User: Which surface of this bacterial GntR family transcriptional regulator does the antibody Fv cover?

Target: MEWKISDDRPIWIQLKEQLGKQIVSGEYQCGDKLPSVRDLAKEAEVNPNTMQRALAALDQEGLIVTNRTTGRCVTDDPQRIERCRTEIAAGVILRYLEDMKELGYNEQEAIDLLIKKKESE

Starting Fv: VH: QVQLQESGGDLVKPGGSLRLSCAASGFKLDDYNMNWVRQAPGKGLEWLSSIIANSGTTNYADSVKGRFTISRDNAKNSLYLQMNSLRAEDTAVYYCARILAGFFAPFSLDYWGQGTLVTVSS VL: QSALTQPPSASGSPGQSVTISCTGTSSDVEDYDYVSWYQQHPGKAPKLMIYEDSRRFSGVPDRFSGSKSGNTASLTVSGLQAEDEADYFCSSVADDDKLVFGGGTKLTVL

The two are predicted to dock like this:
């Protein structure tokens, strides 16, 4: 798994985001076993406590399930994965609208720019 | 338009129970992480509890854990706080509040109700 | 997680700038958490002003700005107006996804 971690945002939030996207995109499927906290932290070059915090947040969301004997697995509930995909998409849309507002575009103008870009492709 | 309306605040004696309600309109309550926050008279804000939209997982501040229960009724689009074993220090205005949208979970409360007053006194 | 410390009061004259601090956040990239700011007028519910350290919520005037440096977040109110007289609270996330609020700062417009 290829991590893209920056120092200008909370690292544990970035870890949660990137793991969440792997789950909703199907890179990890329902019931799949995740690598250990230690292996994930080594791969991402982060403190194991920071990775544990991100995994705990995914557990809170219901996307992963912790089993004493098998470790952490992706949920078996495809509806939780689909709701999470929808929530991630809503956040991306919100971020787009906020970034465009900083450039001076209102929501309708930002929407119109997306339509115009689509039509020019 | 997003609106939150709390109700159920009352005067109760120590050891008593009370159930607060929060009616949501303009959005589906089960699409958002919902929270209860209180403010004692002349004091600051104290976070009490949350319920996670996707999983239904509940979290509580240590000060209320075991005494208060957060729940929701999606058919009524309403959030609840069941408060048991009430104490004088629970006297406060109680707010329901919504987390700003997104899986990326900025822990920010974008819309608040107007609050409901709970007074716990002999 | 750390308690958030705010000065109990701040003041400024109309048209000037005032900065309110919120200390107890981490400067370590591994422990960094976002800060939010709320405004509360007497008898009213809090209103979200700033989230993710510096992003203005919808409808918030651009004279309100947020920043973070080291273990301190700051809310700056420029072009101070009488209506800015209110209590201001910072917040962040504690362990186990629990929210924590600062003690609040009463801003007085002289």
């Amino acid at each position: 798994m290829e991590w893209k971690i920056s120092d200008d945002r909370p690292i544990w939030i970035q870890l949660k985001e990137q793991l969440g996207k792997q789950i909703v995109s199907g890179e990890y499927q329902c019931g799949d076993k995740l690598p250990s906290v230690r292996d994930l932290a080594k791969e991402a070059e982060v403190n194991p406590n920071t990775m544990q915090r991100a995994l705990a947040a995914l557990d809170q969301e219901g996307l992963i399930v912790t089993n004493r004997t098998t470790g952490r697995c992706v949920t078996d509930d495809p509806q939780r994965i689909e709701r999470c995909r929808t929530e991630i998409a809503a956040g991306v849309i919100l971020r787009y609208l906020e970034d465009m507002k900083e450039l001076g575009y209102n929501e309708q103008e930002a929407i119109d720019l997306l339509i115009k870009k689509k039509e020019s492709e | 338009q997003v609106q939150l309306q709390e109700s159920g605040g009352d005067l109760v004696k120590p050891g008593g129970s009370l159930r607060l309600s929060c009616a949501a309109s303009g959005f589906k309550l089960d699409d958002y992480n919902m929270n209860w926050v209180r403010q004692a008279p002349g004091k600051g804000l104290e976070w009490l509890s949350s319920i996670i939209a996707n999983s239904g997982t509940t979290n509580y501040a240590d000060s209320v854990k075991g005494r208060f229960t957060i729940s929701r009724d999606n058919a009524k689009n309403s959030l609840y706080l069941q408060m048991n074993s009430l104490r004088a220090e629970d006297t406060a205005v109680y707010y329901c509040a919504r987390i700003l949208a997104g899986f990326f979970a900025p822990f920010s409360l974008d819309y608040w109700g107007q609050g409901t007053l709970v007074t716990v006194s002999s | 997680q750390s308690a958030l410390t705010q000065p109990p009061s701040a003041s400024g004259s109309p048209g000037q700038s005032v900065t309110i601090s919120c200390t107890g956040t981490s400067s370590d990239v591994e422990d960094y958490d976002y800060v939010s700011w709320y405004q509360q007028h007497p008898g009213k519910a809090p209103k979200l002003m700033i989230y993710e350290d510096s992003r203005r919520f919808s409808g918030v005037p651009d004279r309100f700005s947020g920043s973070k440096s080291g273990n301190t977040a700051s809310l700056t109110v420029s072009g101070l107006q009488a209506e800015d007289e209110a209590d201001y609270f910072c917040s962040s996330v504690a362990d186990d996804d629990k929210l924590v609020f600062g003690g609040g700062t009463k801003l007085t417009v002289l």

Reply: It covers a broad, mostly helical face where charged side chains surround hydrophobic patches. All structures and binding effects here are a model's predictions, plausible but unmeasured. H: and L: mark heavy and light chain residues, target residues have no prefix, and numbering is sequential along each chain. The template is the best design so far.

User: Take valine in place of H:Asp30, leucine in place of L:Asp33 and glutamate in place of L:Phe57. The H:Asp30 backbone hydrogen-bonds to Arg83, L:Asp33 hydrogen-bonds to Trp12 and pairs with Arg53, and L:Phe57 has no stable partner. Is the target predicted to be bound less tightly?

Reply: Yes, far less tightly, with no reliable pose. Leucine cannot make aspartate's polar contacts, which may contribute.

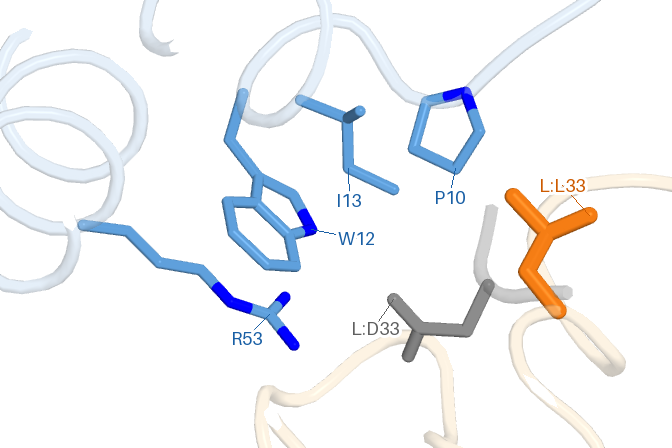
Leucine in place of L:Asp33 near Trp12 and Arg53, with the old side chain gray, the new orange and target residues blue. Throughout, dashed lines are the polar contacts of just the one model drawn; a bond that most other predictions lack is treated as absent in the text.

User: Consider threonine in place of L:Asp33, phenylalanine in place of L:Tyr34, tyrosine in place of L:Glu52 and lysine in place of the noncontacting L:Ser58. L:Tyr34 hydrogen-bonds to Arg9 and rests against Pro10 and Ile13, while L:Glu52 pairs with Arg95. Is this mutant a stronger predicted binder?

Reply: No, much weaker, and its placement is uncertain. Removing a hydroxyl and the acidic groups probably leaves those arginines without partners.

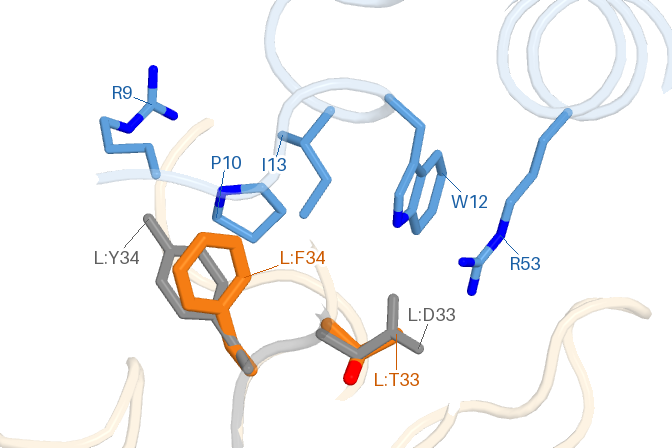
Phenylalanine in place of L:Tyr34 and threonine in place of L:Asp33, overlaid on the template's pose near Arg9, Trp12 and Arg53.

User: Now aspartate in place of H:Asn54, glutamine in place of H:Asn59, histidine in place of L:Val29 and threonine in place of L:Tyr34. H:Asn54 hydrogen-bonds to Arg83 and the Glu61 and Arg80 backbones, H:Asn59 bonds to Gln60, and L:Val29 touches Ile11. Is the predicted effect on affinity positive, negative or null?

Reply: Strongly negative, without a dependable pose. Aspartate lacks asparagine's hydrogen-bond donor and might repel Glu61, though any of these substitutions could matter.

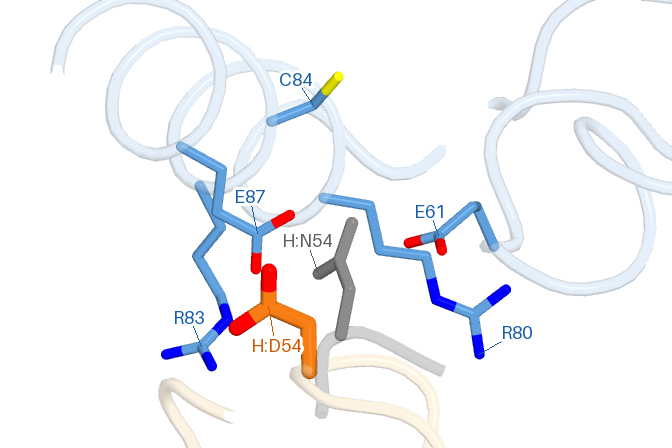
Aspartate in place of H:Asn54, overlaid on the template's pose near Glu61, Arg80 and Arg83.

User: What's the modelled binding outcome of threonine in place of H:Ile52, leucine in place of H:Phe104 and glutamine in place of L:Asp33? H:Ile52 lies against Glu61, and H:Phe104 against Glu17, Lys21 and Ile88.

Reply: A large reduction, with no trustworthy structure to explain it. Glutamine is polar, but perhaps too long for the site beside Trp12.

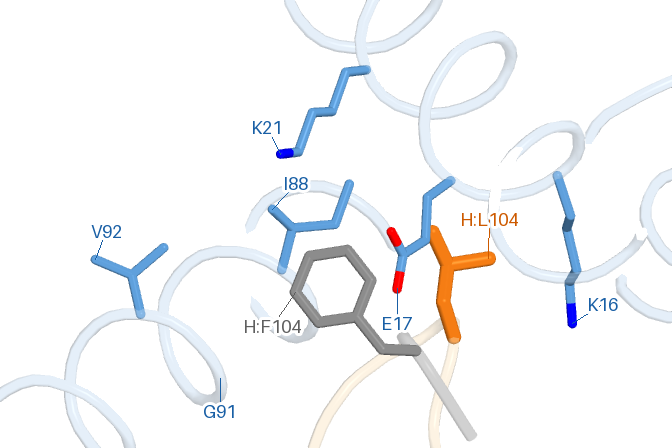
Leucine in place of H:Phe104 near Glu17, Lys21 and Ile88.

User: Take asparagine in place of H:Asp31, aspartate in place of H:Ser55, phenylalanine in place of L:Tyr51 and tyrosine in place of L:Phe57. H:Asp31 pairs with Arg83, H:Ser55 bonds to the Gln60 backbone and touches Glu61, and framework L:Tyr51 hydrogen-bonds to Glu98. Should we expect looser binding?

Reply: Yes, far looser, and the model settles on no clear pose. Lost polar contacts and a new acid beside Glu61 are plausible causes.

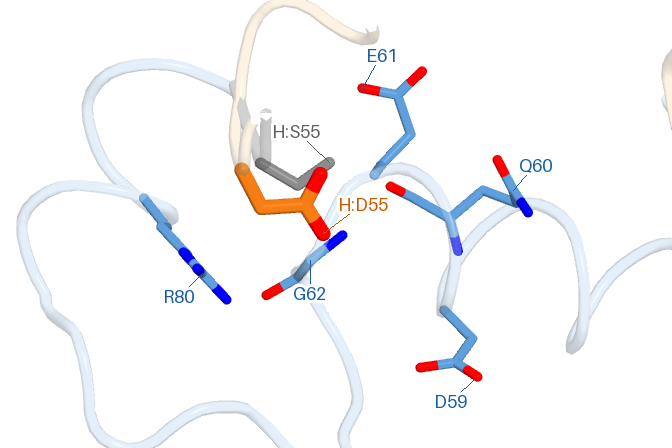
Aspartate in place of H:Ser55, overlaid on the template's pose near Asp59, Gln60 and Glu61.

User: Consider leucine in place of H:Ala101, arginine in place of H:Gly102 and isoleucine in place of L:Asp33. In CDR-H3, H:Ala101 grazes Leu94, and H:Gly102 grazes Glu87 and Gly91. Is this a stronger predicted binder?

Reply: No, much weaker, with no convincing placement. Bulk may crowd the helix around Gly91, and isoleucine's side chain cannot hydrogen-bond. The starting design remains the template.

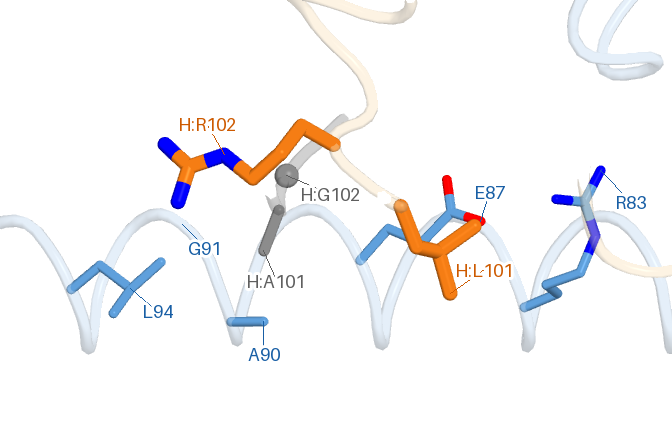
Arginine in place of H:Gly102 and leucine in place of H:Ala101 near Glu87, Gly91 and Leu94.

User: Now phenylalanine in place of H:Ala105, asparagine in place of L:Asp33 and proline in place of L:Asp96. Of these, only L:Asp33 has steady target contacts. Is the computed effect on affinity positive, negative or null?

Reply: Positive, so this becomes the template. L:Asn33 hydrogen-bonds to Trp12 and Arg53, H:Phe105 lies against Arg95, and L:Pro96 brushes Arg53 and Ala56. Asparagine's fit suggests that size and hydrogen bonding matter more there than charge, although no single substitution can take the credit.

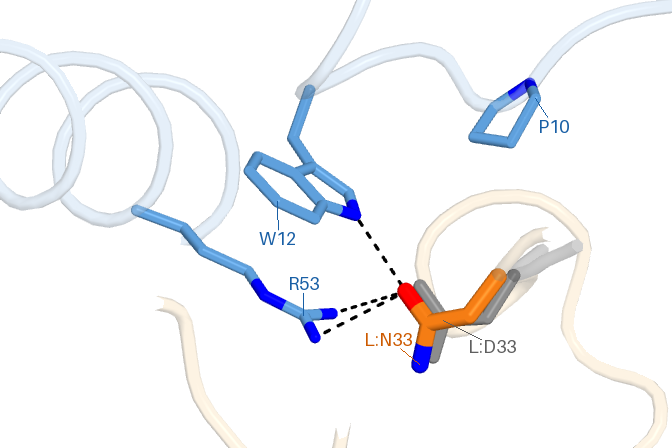
Asparagine in place of L:Asp33 near Pro10, Trp12 and Arg53.

User: What's the predicted binding outcome of glutamate in place of H:Leu100 and leucine in place of H:Phe104? H:Leu100 touches Leu94, and H:Phe104 now also reaches Gly91, Val92 and Arg95.

Reply: No meaningful shift, so the template stays. H:Glu100 finds no partner, and H:Leu104 keeps only Glu17 and Gly91. Salt bridges gained from L:Asp31 to Arg53 and L:Arg55 to Glu98 may offset the lost packing.

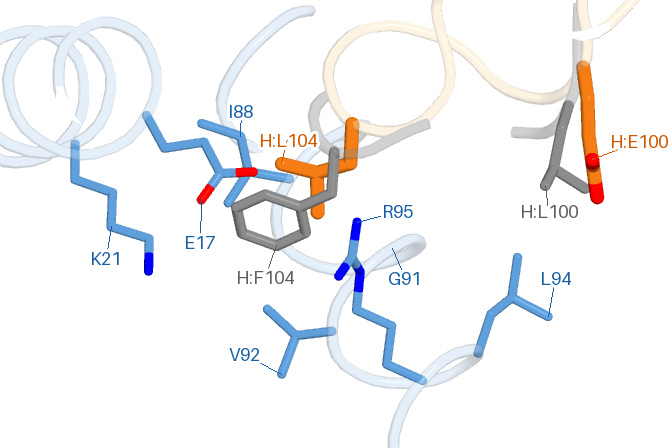
Leucine in place of H:Phe104 and glutamate in place of H:Leu100 near Glu17, Gly91 and Leu94.

User: Take phenylalanine in place of L:Tyr32, arginine in place of L:Tyr51, valine in place of L:Glu52 and histidine in place of L:Arg56. L:Tyr32 rests on Arg9 and Pro10, L:Glu52 pairs with Arg95, and the others skim Glu98. Is the target expected to be held less tightly?

Reply: Yes, much less tightly. L:Arg51 gains a salt bridge to Glu98, but the other new residues make no lasting contact. Losing the Arg95 pairing may be part of the cost.

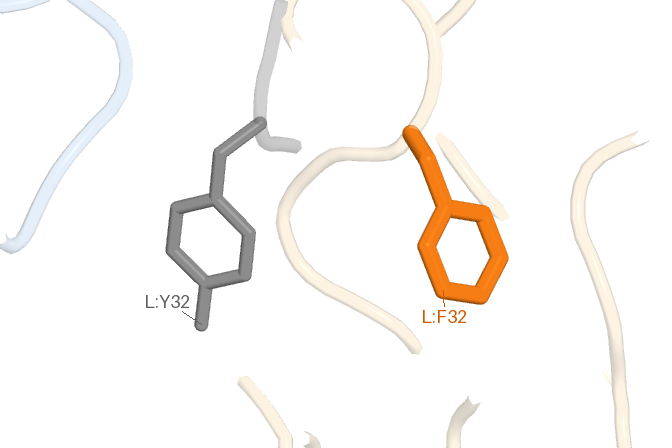
Phenylalanine in place of L:Tyr32, with the template overlaid on the mutant's pose and no target residue close enough to draw.

User: Consider lysine in place of H:Thr57, which brushes Gln60, and serine in place of L:Tyr32, which rests on Arg9 and Pro10. Is this mutant a stronger predicted binder?

Reply: Yes, stronger, and both substitutions carry forward. H:Lys57 forms a salt bridge with Asp59, hydrogen-bonds to its backbone and lies along Gln60. The L:Ser32 backbone bonds to Trp12. Lysine's reach and charge probably help, and serine may let CDR-L1 settle closer.

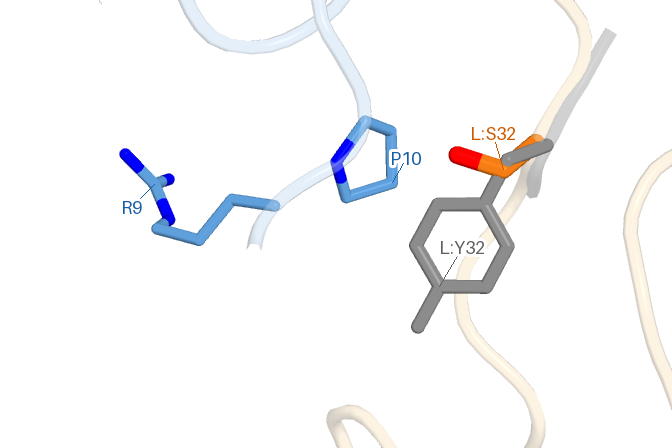
Serine in place of L:Tyr32 near Arg9 and Pro10.

User: Now proline in place of each of H:Ala101, H:Phe104 and L:Phe57, and threonine in place of L:Asp97. H:Phe104 touches Glu17, Lys21 and Ile88, L:Asp97 touches Gln60, and the others lack steady partners. Is the predicted effect on affinity positive, negative or null?

Reply: Positive, making this the template. H:Pro104 sits against Ile13 and Glu17, H:Pro101 skims Glu87, Gly91 and Leu94, L:Pro57 grazes Glu98, and L:Thr97 keeps Gln60. H:Phe105 loses its packing, so contacts alone explain little. The prolines may stiffen the loops in a suitable shape.

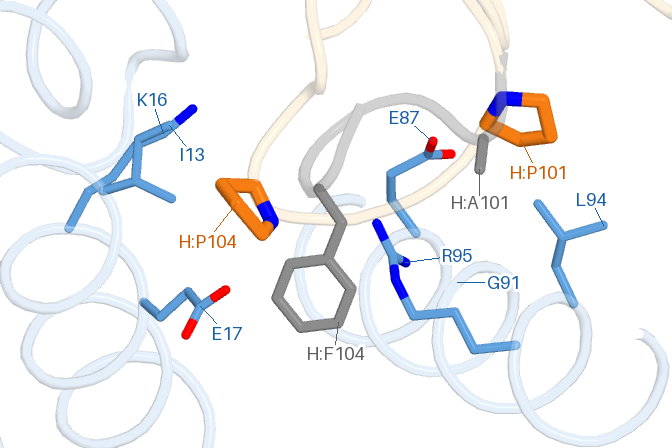
Prolines in place of H:Phe104 and H:Ala101 near Ile13, Glu17, Glu87 and Leu94.

User: What's the computed binding outcome of lysine in place of H:Leu100, which touches Leu94, and valine in place of the noncontacting H:Ser108?

Reply: No meaningful shift, and neither is kept. H:Lys100 pairs with Glu98, H:Val108 has no partner, and H:Phe107 leaves Trp12. The salt bridge may merely balance the lost packing.

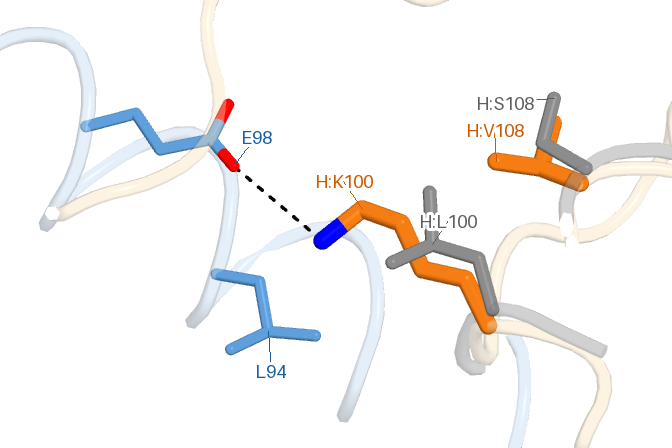
Lysine in place of H:Leu100 and valine in place of H:Ser108, shown with Leu94 and Glu98.

User: Take glycine in place of H:Ser55, methionine in place of H:Phe103 and serine in place of L:Asn33. H:Ser55 bonds to the Gln60 backbone and L:Asn33 to Trp12 and Arg53, while H:Phe103 nestles among Lys16, Glu17, Gly20, Leu58, Cys84 and Ile88. Is looser binding predicted?

Reply: Yes, looser. H:Gly55 and H:Met103 lose steady contact, and L:Ser33 only brushes its neighbours. Flexible methionine may fill the pocket less well than a ring, and serine may be too short.

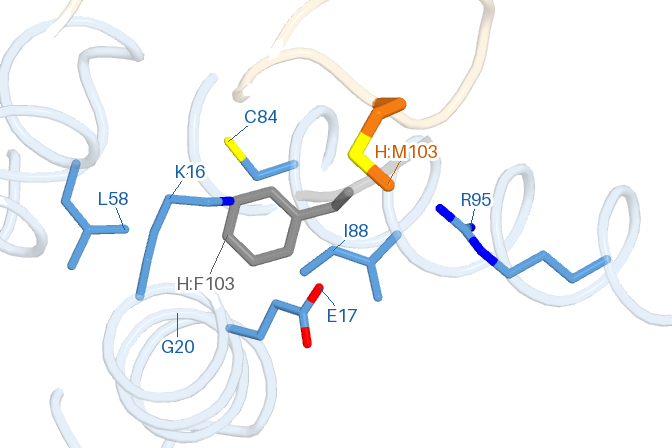
Methionine in place of H:Phe103 near Lys16, Leu58, Cys84 and Ile88.

User: Consider threonine in place of H:Lys28, glutamate in place of H:Asp31, alanine in place of H:Asp110 and leucine in place of L:Val93. H:Asp31 now just grazes Arg83, L:Val93 grazes Trp12 and Arg53, and the others have no stable contact. Is this a stronger predicted binder?

Reply: No, equivalent, so the template stands. L:Leu93 rests against Trp12 and H:Glu31 brushes Glu87, apparently too little to shift the balance.

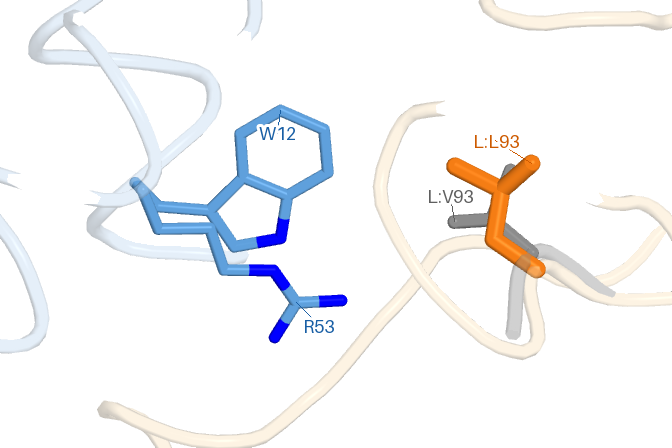
Leucine in place of L:Val93 near Trp12 and Arg53.

User: Now methionine in place of H:Pro101, tryptophan in place of L:Tyr34 and leucine in place of L:Pro96. H:Pro101 skims the Gly91 helix, L:Tyr34 bonds to Arg9, and L:Pro96 now sits against Trp12, Arg53 and Ala57. Is the modelled effect on affinity positive, negative or null?

Reply: Negative. H:Met101 touches Ala90, L:Trp34 keeps Pro10 and Ile13 but loses Arg9, and L:Leu96 touches Ala56 and Ala57. The missing hydrogen bond and more flexible loops could each contribute.

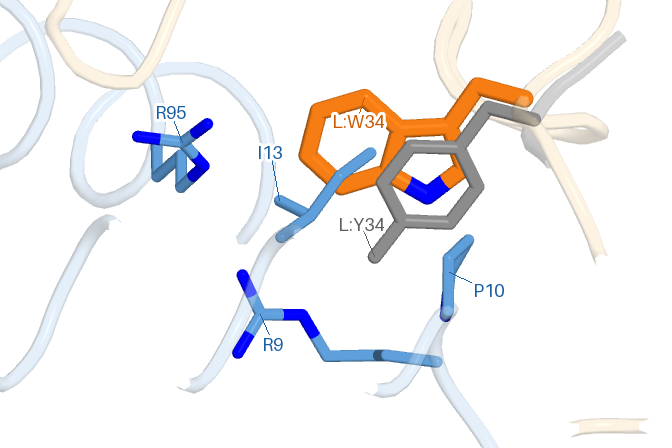
Tryptophan in place of L:Tyr34 near Arg9, Pro10 and Ile13.

User: What's the predicted binding outcome of serine in place of H:Pro101, histidine in place of H:Gly102, glutamine in place of H:Phe105 and isoleucine in place of L:Asn33? The H:Gly102 backbone bonds to Glu87, H:Phe105 grazes Lys16 and Glu61, and the others sit as before.

Reply: A large reduction. H:His102 reaches Leu94, but the other new residues make only glancing contact. Losing hydrogen bonds to Glu87, Trp12 and Arg53 is a likely cause.

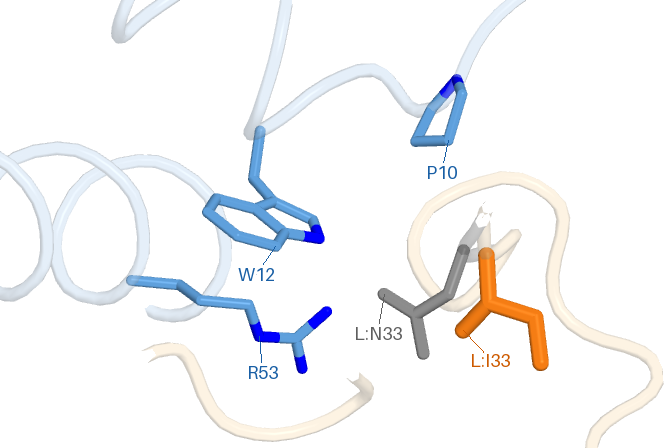
Isoleucine in place of L:Asn33 near Pro10, Trp12 and Arg53.

User: Which design is best overall?

Reply: The current template, which has a confidently modelled interface and is predicted to bind far better than the start. It carries H:Lys57, H:Pro101, H:Pro104, H:Phe105, L:Ser32, L:Asn33, L:Pro57, L:Pro96 and L:Thr97.

Final Fv: VH: QVQLQESGGDLVKPGGSLRLSCAASGFKLDDYNMNWVRQAPGKGLEWLSSIIANSGKTNYADSVKGRFTISRDNAKNSLYLQMNSLRAEDTAVYYCARILPGFPFPFSLDYWGQGTLVTVSS VL: QSALTQPPSASGSPGQSVTISCTGTSSDVEDSNYVSWYQQHPGKAPKLMIYEDSRRPSGVPDRFSGSKSGNTASLTVSGLQAEDEADYFCSSVADPTKLVFGGGTKLTVL

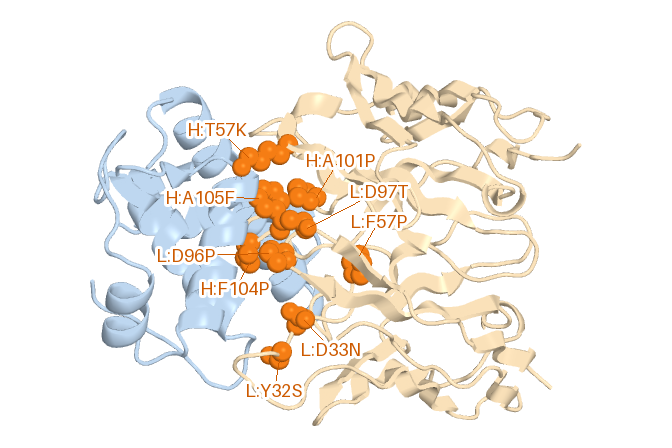
The final complex, with the target pale blue, the binder pale orange and side chains that differ from the start as orange spheres.

User: So what does this target want from a binder?

Reply: Because substitutions come in groups, each position's role is inferred. In CDR-H3, the predictions favor an aromatic H:Phe103 against Leu58, Cys84 and Ile88, with tiny H:Gly102 beside it and prolines flanking the pair. In CDR-H2, they favor hydrogen-bond donors at H:Asn54 and H:Ser55, and a positive H:Lys57 facing Asp59.

On the light chain, they favor compact, polar L:Asn33 between Trp12 and Arg53, the L:Tyr34 hydroxyl toward Arg9, and acidic L:Glu52 opposite Arg95. Exchanging H:Leu100 for a charged residue shows no predicted gain. The predictions argue against hydrophobic replacements for L:Asn33, bulk at H:Gly102, new acids near Glu61, and stripping the target's arginines of their polar partners.